Side-chain changes in a minibinder designed against a Eubacteriales endoglucanase

The target was an endoglucanase from Eubacteriales, represented by this sequence: MTGLTPTHFGPTDTLARAQFALMLYRMEGEPEVTTTTAAFPDAGESWYKDAVIWANQNKIITGYTDSGLFGPADPITREQMATIMYRYANYKKWDVTKSADLSTFPDASSVSAYAKDAMAWAVANEIIQGNNGRLDPQGSAVRAQAATIISRFIAIYPVFE

The starting binder had this sequence: MSSSSSSSSRRISRRDRKALRIIKILYEILGDFMDLEELFEILEDKLDEEQREYFREFVRKLMKNGASNEDIIELLDELMKR

This is the structural model for those sequences.
């Protein structure tokens, strides 16, 4: 009896990985996917399945390396959002070369290896501005933070031409 | 008796039009996760102070009257055309 749904919650609620994938899919205009096979064994619910297939096919979201799972109900972390947005900008062939020195943050060493380039890019573009003076890379993102990150991204890149 | 078109002829500044475009886009992306009032609260400081109360009242009326997501998007589109 577990159902992750797109049911509305307040801006302080955490955002699930499947919900973030759906947000990105909507931002891209919900391109049609031609397969019915779920991209991951744990990511087959109808309301997000196509978003996850699309994101995986385009190498925007790759799932967890150690388990091969997507984790649709897992709270998305700040470094995961940065990585996904970075990959999306790359997928659009937009310029992602702007980068910041993360060592000025006291928790820079806690950024996962896979996310270092994306976090440096996100900080340089002010898409991520810090949380009480920290990067907080494994911190779960609340919905308001996701809205803010997407808003800043749209202000920088020609998402809607 | 539609001389009250002053509200329909109201100029929306370039700054406010950009903010409304962002609000519409975020509502299209996030509307299943956040209602329009919550999105407006996140973005209201990007509007001119004179316009904030107008748009806050506008959003509140839409939400109170039970407008559908499609109705809300259509109204935001109409506002941005002005």
């Amino acid at each position: 009896m577990t159902g992750l749904t797109p049911t509305h919650f307040g801006p302080t609620d955490t955002l699930a990985r499947a919900q973030f994938a759906l947000m990105l899919y909507r931002m891209e205009g919900e391109p049609e996917v031609t397969t019915t096979t779920a991209a991951f064994p744990d990511a087959g619910e109808s309301w997000y399945k196509d978003a996850v297939i699309w994101a995986n096919q385009n190498k925007i979201i790759t799932g967890y390396t150690d388990s091969g799972l997507f984790g649709p109900a897992d709270p998305i972390t700040r470094e995961q959002m940065a990585t996904i947005m970075y990959r999306y900008a790359n997928y659009k062939k937009w310029d992602v070369t702007k980068s910041a020195d993360l060592s000025t943050f006291p928790d820079a060493s806690s950024v996962s290896a896979y996310a270092k380039d994306a976090m440096a890019w996100a900080v340089a573009n002010e898409i991520i501005q810090g949380n009480n003076g920290r990067l907080d890379p494994q911190g779960s993102a609340v919905r308001a933070q996701a809205a803010t990150i997407i808003s800043r991204f749209i202000a920088i890149y020609p998402v809607f031409e | 008796m539609s001389s009250s078109s002053s509200s329909s002829s109201r100029r929306i500044s370039r700054r406010d039009r950009k903010a409304l475009r962002i609000i519409k886009i975020l509502y299209e992306i996030l509307g299943d996760f956040m209602d329009l009032e919550e999105l407006f609260e996140i973005l209201e400081d990007k509007l001119d102070e004179e316009q904030r109360e107008y748009f806050r009242e506008f959003v509140r009326k839409l939400m109170k009257n039970g407008a559908s997501n499609e109705d809300i998007i259509e109204l935001l589109d109409e506002l941005m055309k002005r």

All structures and outcomes reported here were computed predictions, not measurements.

1. With Ile22Thr + Ile25Trp + Leu26Phe in the binder, binding was expected to stay about level with the starting sequence. These mutations in the second helix exchanged three aliphatic side chains for one small polar group and two aromatic ones. Neither version could be placed reliably on the target, and the starting sequence remained the working design.

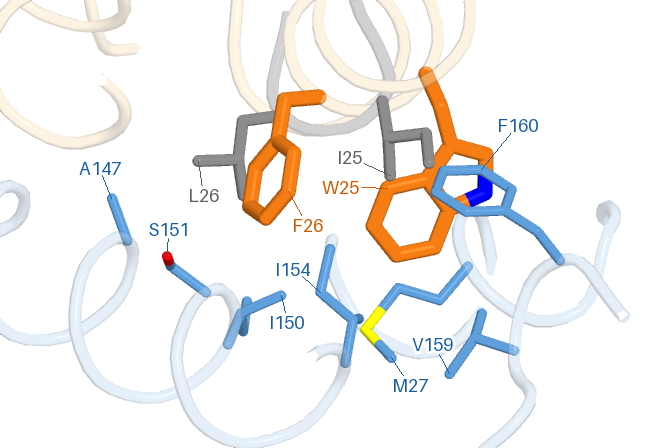
Binder mutations Ile25Trp + Leu26Phe, with old side chains in gray, new ones in orange, and target residues, including Met27, Ile150, Ile154 and Phe160, in blue. Only one of the repeated predictions is pictured each time, with dashes for its possible hydrogen bonds; some don't hold up in repeat predictions, and the text doesn't count them.

2. Asp35Arg, when placed in the working design, seemed unfavorable to predicted binding. It reversed a charge in the loop between the binder's second and third helices. The binding mode was uncertain with either residue, so no contact explained the loss.

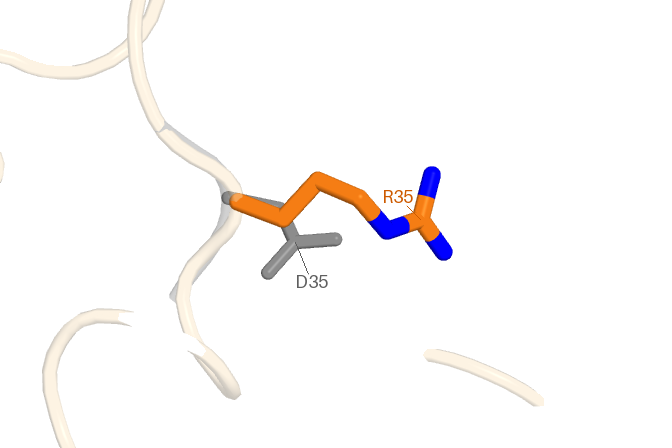
Binder mutation Asp35Arg, with no target residue near enough to be drawn.

3. Against the target, the Leu26Ala + Glu38Phe + Leu43Pro candidate was predicted to perform worse than the working design. There were no dependable contacts to compare. Proline may have disturbed the binder's third helix, but its effect could not be separated from those of the shortened side chain at position 26 and the new ring at 38.

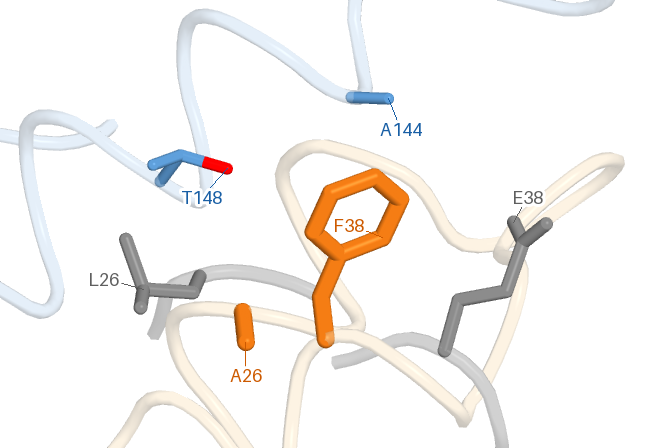
Binder mutations Leu26Ala + Glu38Phe, with target Ala144 and Thr148.

4. For Ile42Tyr in the binder, the computed verdict was that binding worsened. A branched aliphatic residue in the third helix became a larger, partly polar aromatic one. Neither complex was defined well enough to show why this mattered.

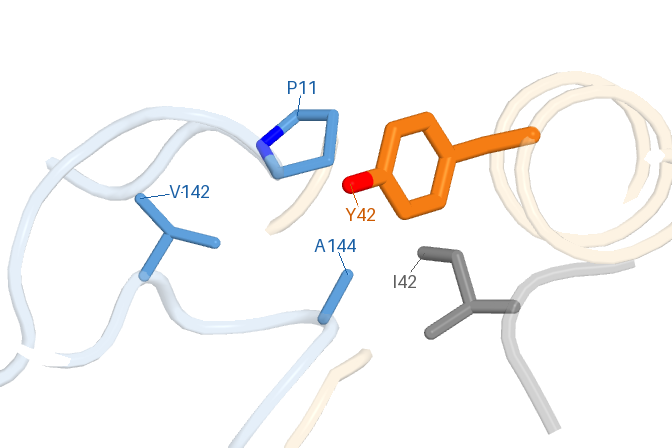
Binder mutation Ile42Tyr, with target Pro11, Val142 and Ala144.

5. Modeling suggested that Phe33Leu, relative to the working design, loosened binding. This loop position stayed hydrophobic but lost its ring, hinting that size or aromatic shape mattered, although no reliable contacts were available to confirm it.

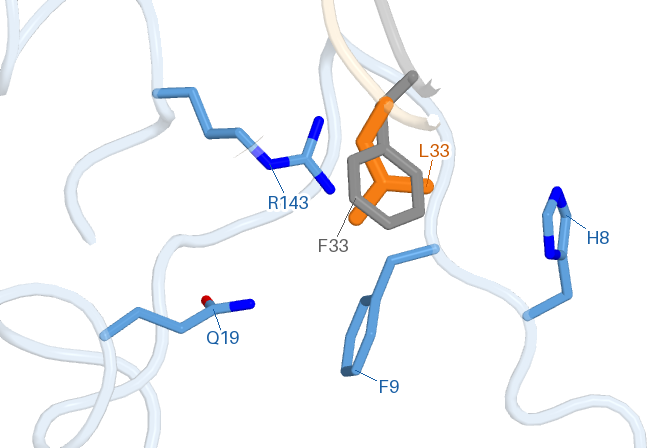
Binder mutation Phe33Leu, with target His8, Phe9, Gln19 and Arg143.

6. In short, the prediction for Glu28Arg + Asp32Gln + Glu38Asn was weaker binding. The candidate lost three acidic groups in and around the binder's loop and gained a basic one. That shift in charge may have suited the target poorly, but the binder's placement remained unresolved.

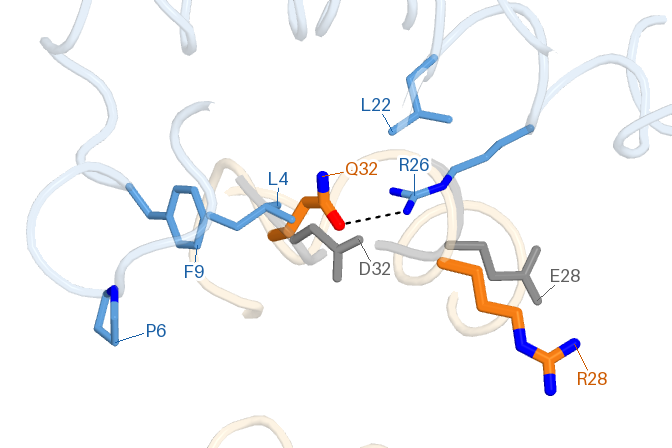
Binder mutations Glu28Arg + Asp32Gln, with target residues including Phe9, Leu22 and Arg26.

7. Once Leu43Ala was introduced, binding was expected to stay roughly level with the working design. Trimming this side chain in the third helix left the binding mode as uncertain as before, and the mutation was not retained.

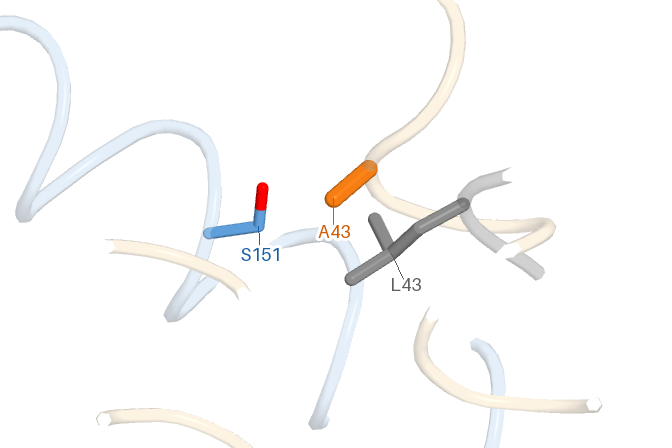
Binder mutation Leu43Ala, with target Ser151.

8. Placed in the working design, Asp35Tyr appeared unfavorable to computed binding, again without interpretable contacts. Both arginine and tyrosine had now fared worse than aspartate, suggesting that this loop position preferred a short side chain, a negative charge, or both.

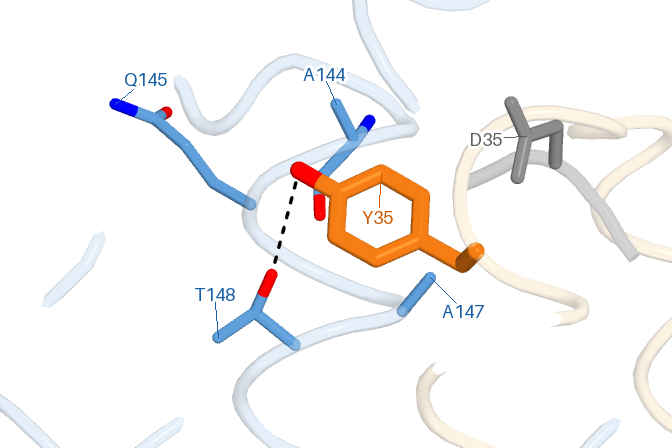
Binder mutation Asp35Tyr, with target Ala144, Gln145, Ala147 and Thr148.

9. The Ile22Trp + Phe33Ile + Ile42Val candidate performed worse against the target than the working design in the predictions. Like Phe33Leu, it removed the loop's aromatic ring, but the added bulk at binder position 22 or the smaller residue at 42 could also have contributed. No trustworthy complex settled the question, and the starting sequence was still the working design.

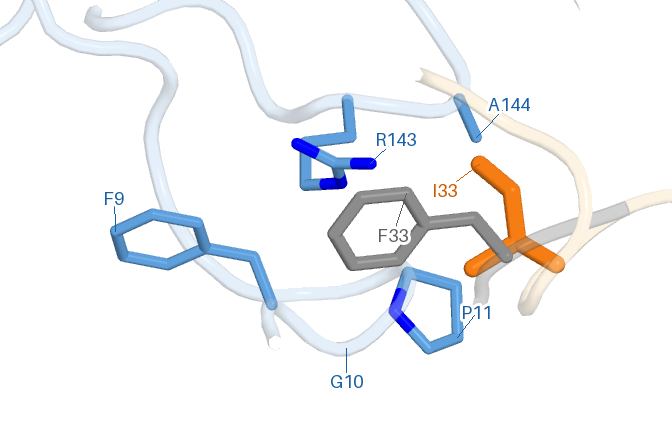
Binder mutation Phe33Ile, with target residues including Phe9, Pro11 and Arg143.

10. The predicted verdict on Ile25Lys + Glu38Asp + Ala67Leu was improved binding, and this candidate became the working design. The binder now adopted a well-defined position. Its Lys25 lay against target Phe160, a plausible pairing because lysine offers an aromatic ring both a hydrocarbon stem and a positive tip. Binder Asp38, one methylene shorter than the glutamate it replaced, rested on target Pro11, while Leu67, in a binder loop, made no persistent contact. The gain could not be assigned to any one mutation.

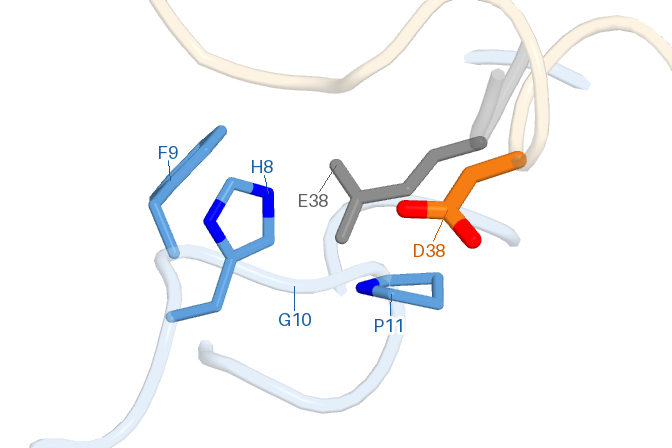
Binder mutation Glu38Asp, with target His8, Phe9, Gly10 and Pro11.

11. The modeled complex suggested that Met63Tyr loosened binding compared with the working design. Met63, in the binder's fourth helix, had no consistent contact with the target, yet with tyrosine the binding mode became uncertain. The contacts did not explain this, though the ring may have disturbed the binder's own packing.

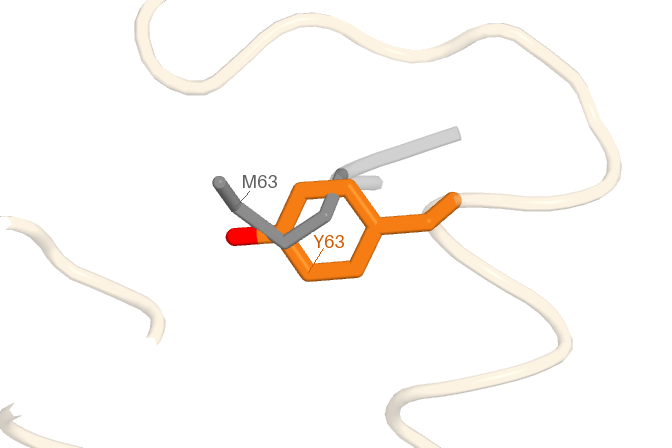
Binder mutation Met63Tyr, with no target residue within drawing distance.

12. For Lys18Glu + Leu26Trp + Asp32Glu, the short answer was poorer predicted binding. In the working design, Leu26 had packed against target Ile150 and Ser151, Asp32 had formed a salt bridge with target Arg26, and Lys18 had lacked a regular partner on the target. The candidate could no longer be positioned with confidence. Tryptophan may have been too large to fit against the target helix, or the longer glutamate may have shifted the salt bridge, but neither change was tested alone.

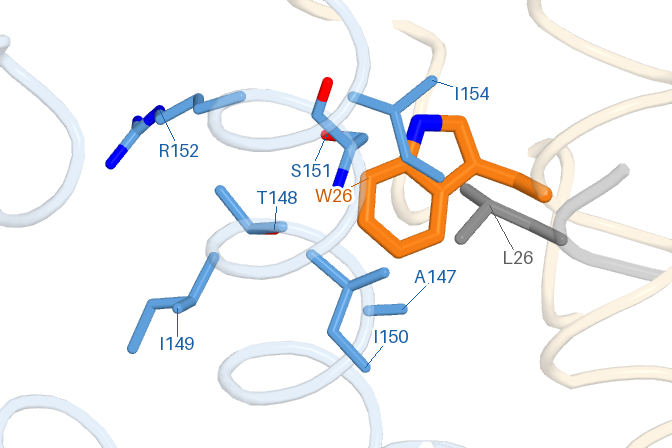
Binder mutation Leu26Trp, with target residues including Ala147, Ile150, Ser151 and Ile154.

13. With Lys25Arg + Phe33Tyr + Asp38Met, binding was expected to decrease relative to the working design. All three binder positions had touched the target: Lys25 at Phe160, Phe33 at Gln19 and Met23, and Asp38 at Pro11. No reliable arrangement remained afterward. A hydroxyl near target Met23, a broader cation at binder position 25 and the loss of the short acid at 38 were all possible causes.

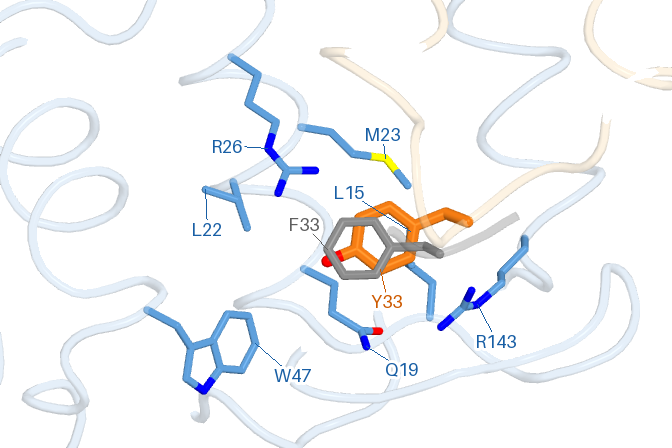
Binder mutation Phe33Tyr, with target residues including Gln19, Leu22, Met23 and Arg143.

14. Leu30Met, when placed in the working design, appeared strongly favorable to predicted binding and was carried forward. Methionine, in the binder's second helix, met the same target residues as leucine had, Met23 and Ala147. New contacts arose elsewhere along that helix, where binder Arg21, Ile22 and Ile29 reached target Phe160, Ile154 and Arg26, respectively. The flexible, unbranched side chain probably fitted this hydrophobic patch better and allowed the whole helix to settle against the target.

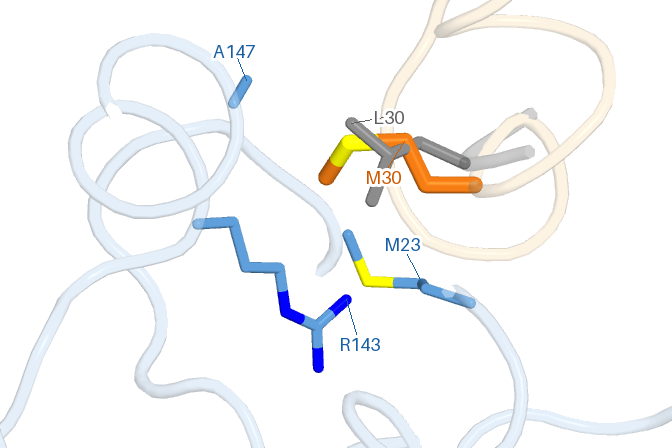
Binder mutation Leu30Met, with target Met23, Arg143 and Ala147.

15. Against the target, the Asp32Asn + Phe33Asp + Leu62Phe candidate was predicted to perform far worse than the working design. Binder Asp32 had paired with target Arg26, while binder Phe33 had nestled among target Gln19, Met23 and Arg143, with a backbone hydrogen bond to that arginine. Neutralizing the acid and replacing the ring with a charge plausibly removed two anchors, and the candidate had no dependable binding mode. Binder Leu62 had made no lasting target contact, but an indirect effect of its replacement could not be excluded.

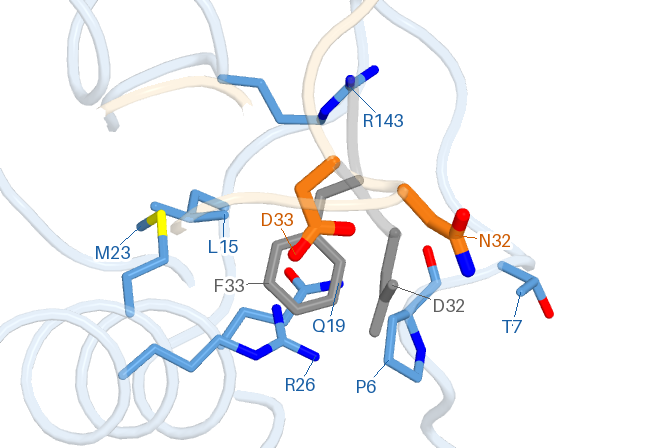
Binder mutations Asp32Asn + Phe33Asp, with target residues including Gln19, Met23, Arg26 and Arg143.

16. Modeling suggested that Lys25Glu + Glu28Asp + Met34Tyr greatly loosened binding relative to the working design. Binder Lys25 had lain across target Ile154 and Phe160, binder Glu28 had only grazed target Arg26, and binder Met34 had fitted against target Pro11, Arg143 and Ala144. The candidate's placement was uncertain. A carboxylate beside nonpolar residues, or a rigid ring in the space held by methionine, seemed a likelier cause than the shortened acid at 28, although the three were not separated.

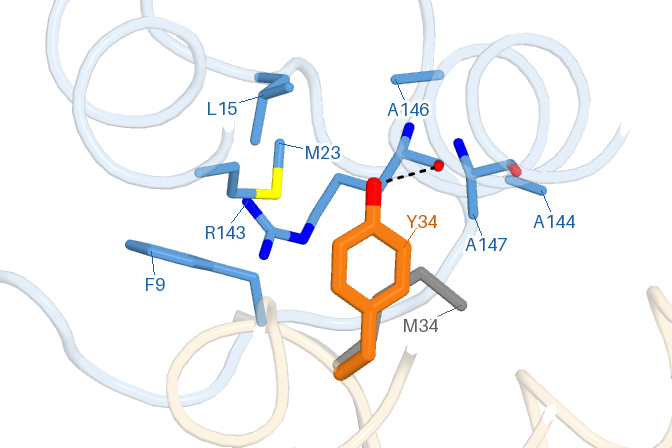
Binder mutation Met34Tyr, with target residues including Phe9, Arg143, Ala144 and Ala147.

The best design overall was candidate 14, which carried Ile25Lys + Leu30Met + Glu38Asp + Ala67Leu. It had a confidently modeled interface and was predicted to bind far better than the starting binder.

Its sequence was: MSSSSSSSSRRISRRDRKALRIIKKLYEIMGDFMDLEDLFEILEDKLDEEQREYFREFVRKLMKNGLSNEDIIELLDELMKR

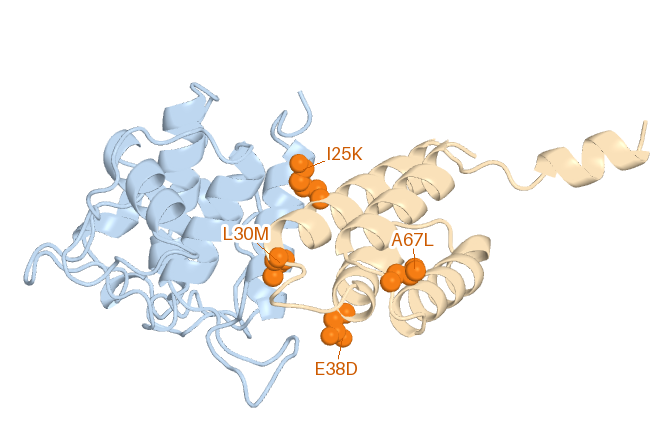
The whole final complex, with the target in pale blue, the binder in pale orange, and side chains that differ from the start as orange spheres.

Taken together, the predictions favored a largely hydrophobic binder helix laid against the target's helices. The clearest preference was for methionine over leucine at binder position 30, facing target Met23 and Ala147. Aliphatic binder residues extended this face: Ile22 met target Ser151, Ile154, Ala155 and Phe160; Leu26 met target Ile150; and Ile29 met target Met23, Arg26 and Met27, with a backbone hydrogen bond to Arg26. The long, basic Arg21 and Lys25 of the binder covered target Phe160.

In the following loop, the favored binder kept Asp32 for the salt bridge to target Arg26, an aromatic Phe33 against target Gln19, Met23 and Arg143, a flexible Met34 against target Pro11, Arg143 and Ala144, and a short, acidic Asp35 beside target Phe9. From the third helix, binder Asp38 rested on target Pro11, the aliphatic Ile42 on target Ala144 and Thr148, and Leu43 on target Ser151.

On the evidence of single mutations, the predictions disfavored leucine at binder position 33, arginine or tyrosine at 35, and tyrosine at 42 or 63, though all but the last were tried before a binding mode had emerged. Less certainly, because these changes came in combinations, they also argued against an acid at 25, tryptophan at 26, and replacement of binder Asp32, Phe33 or Met34.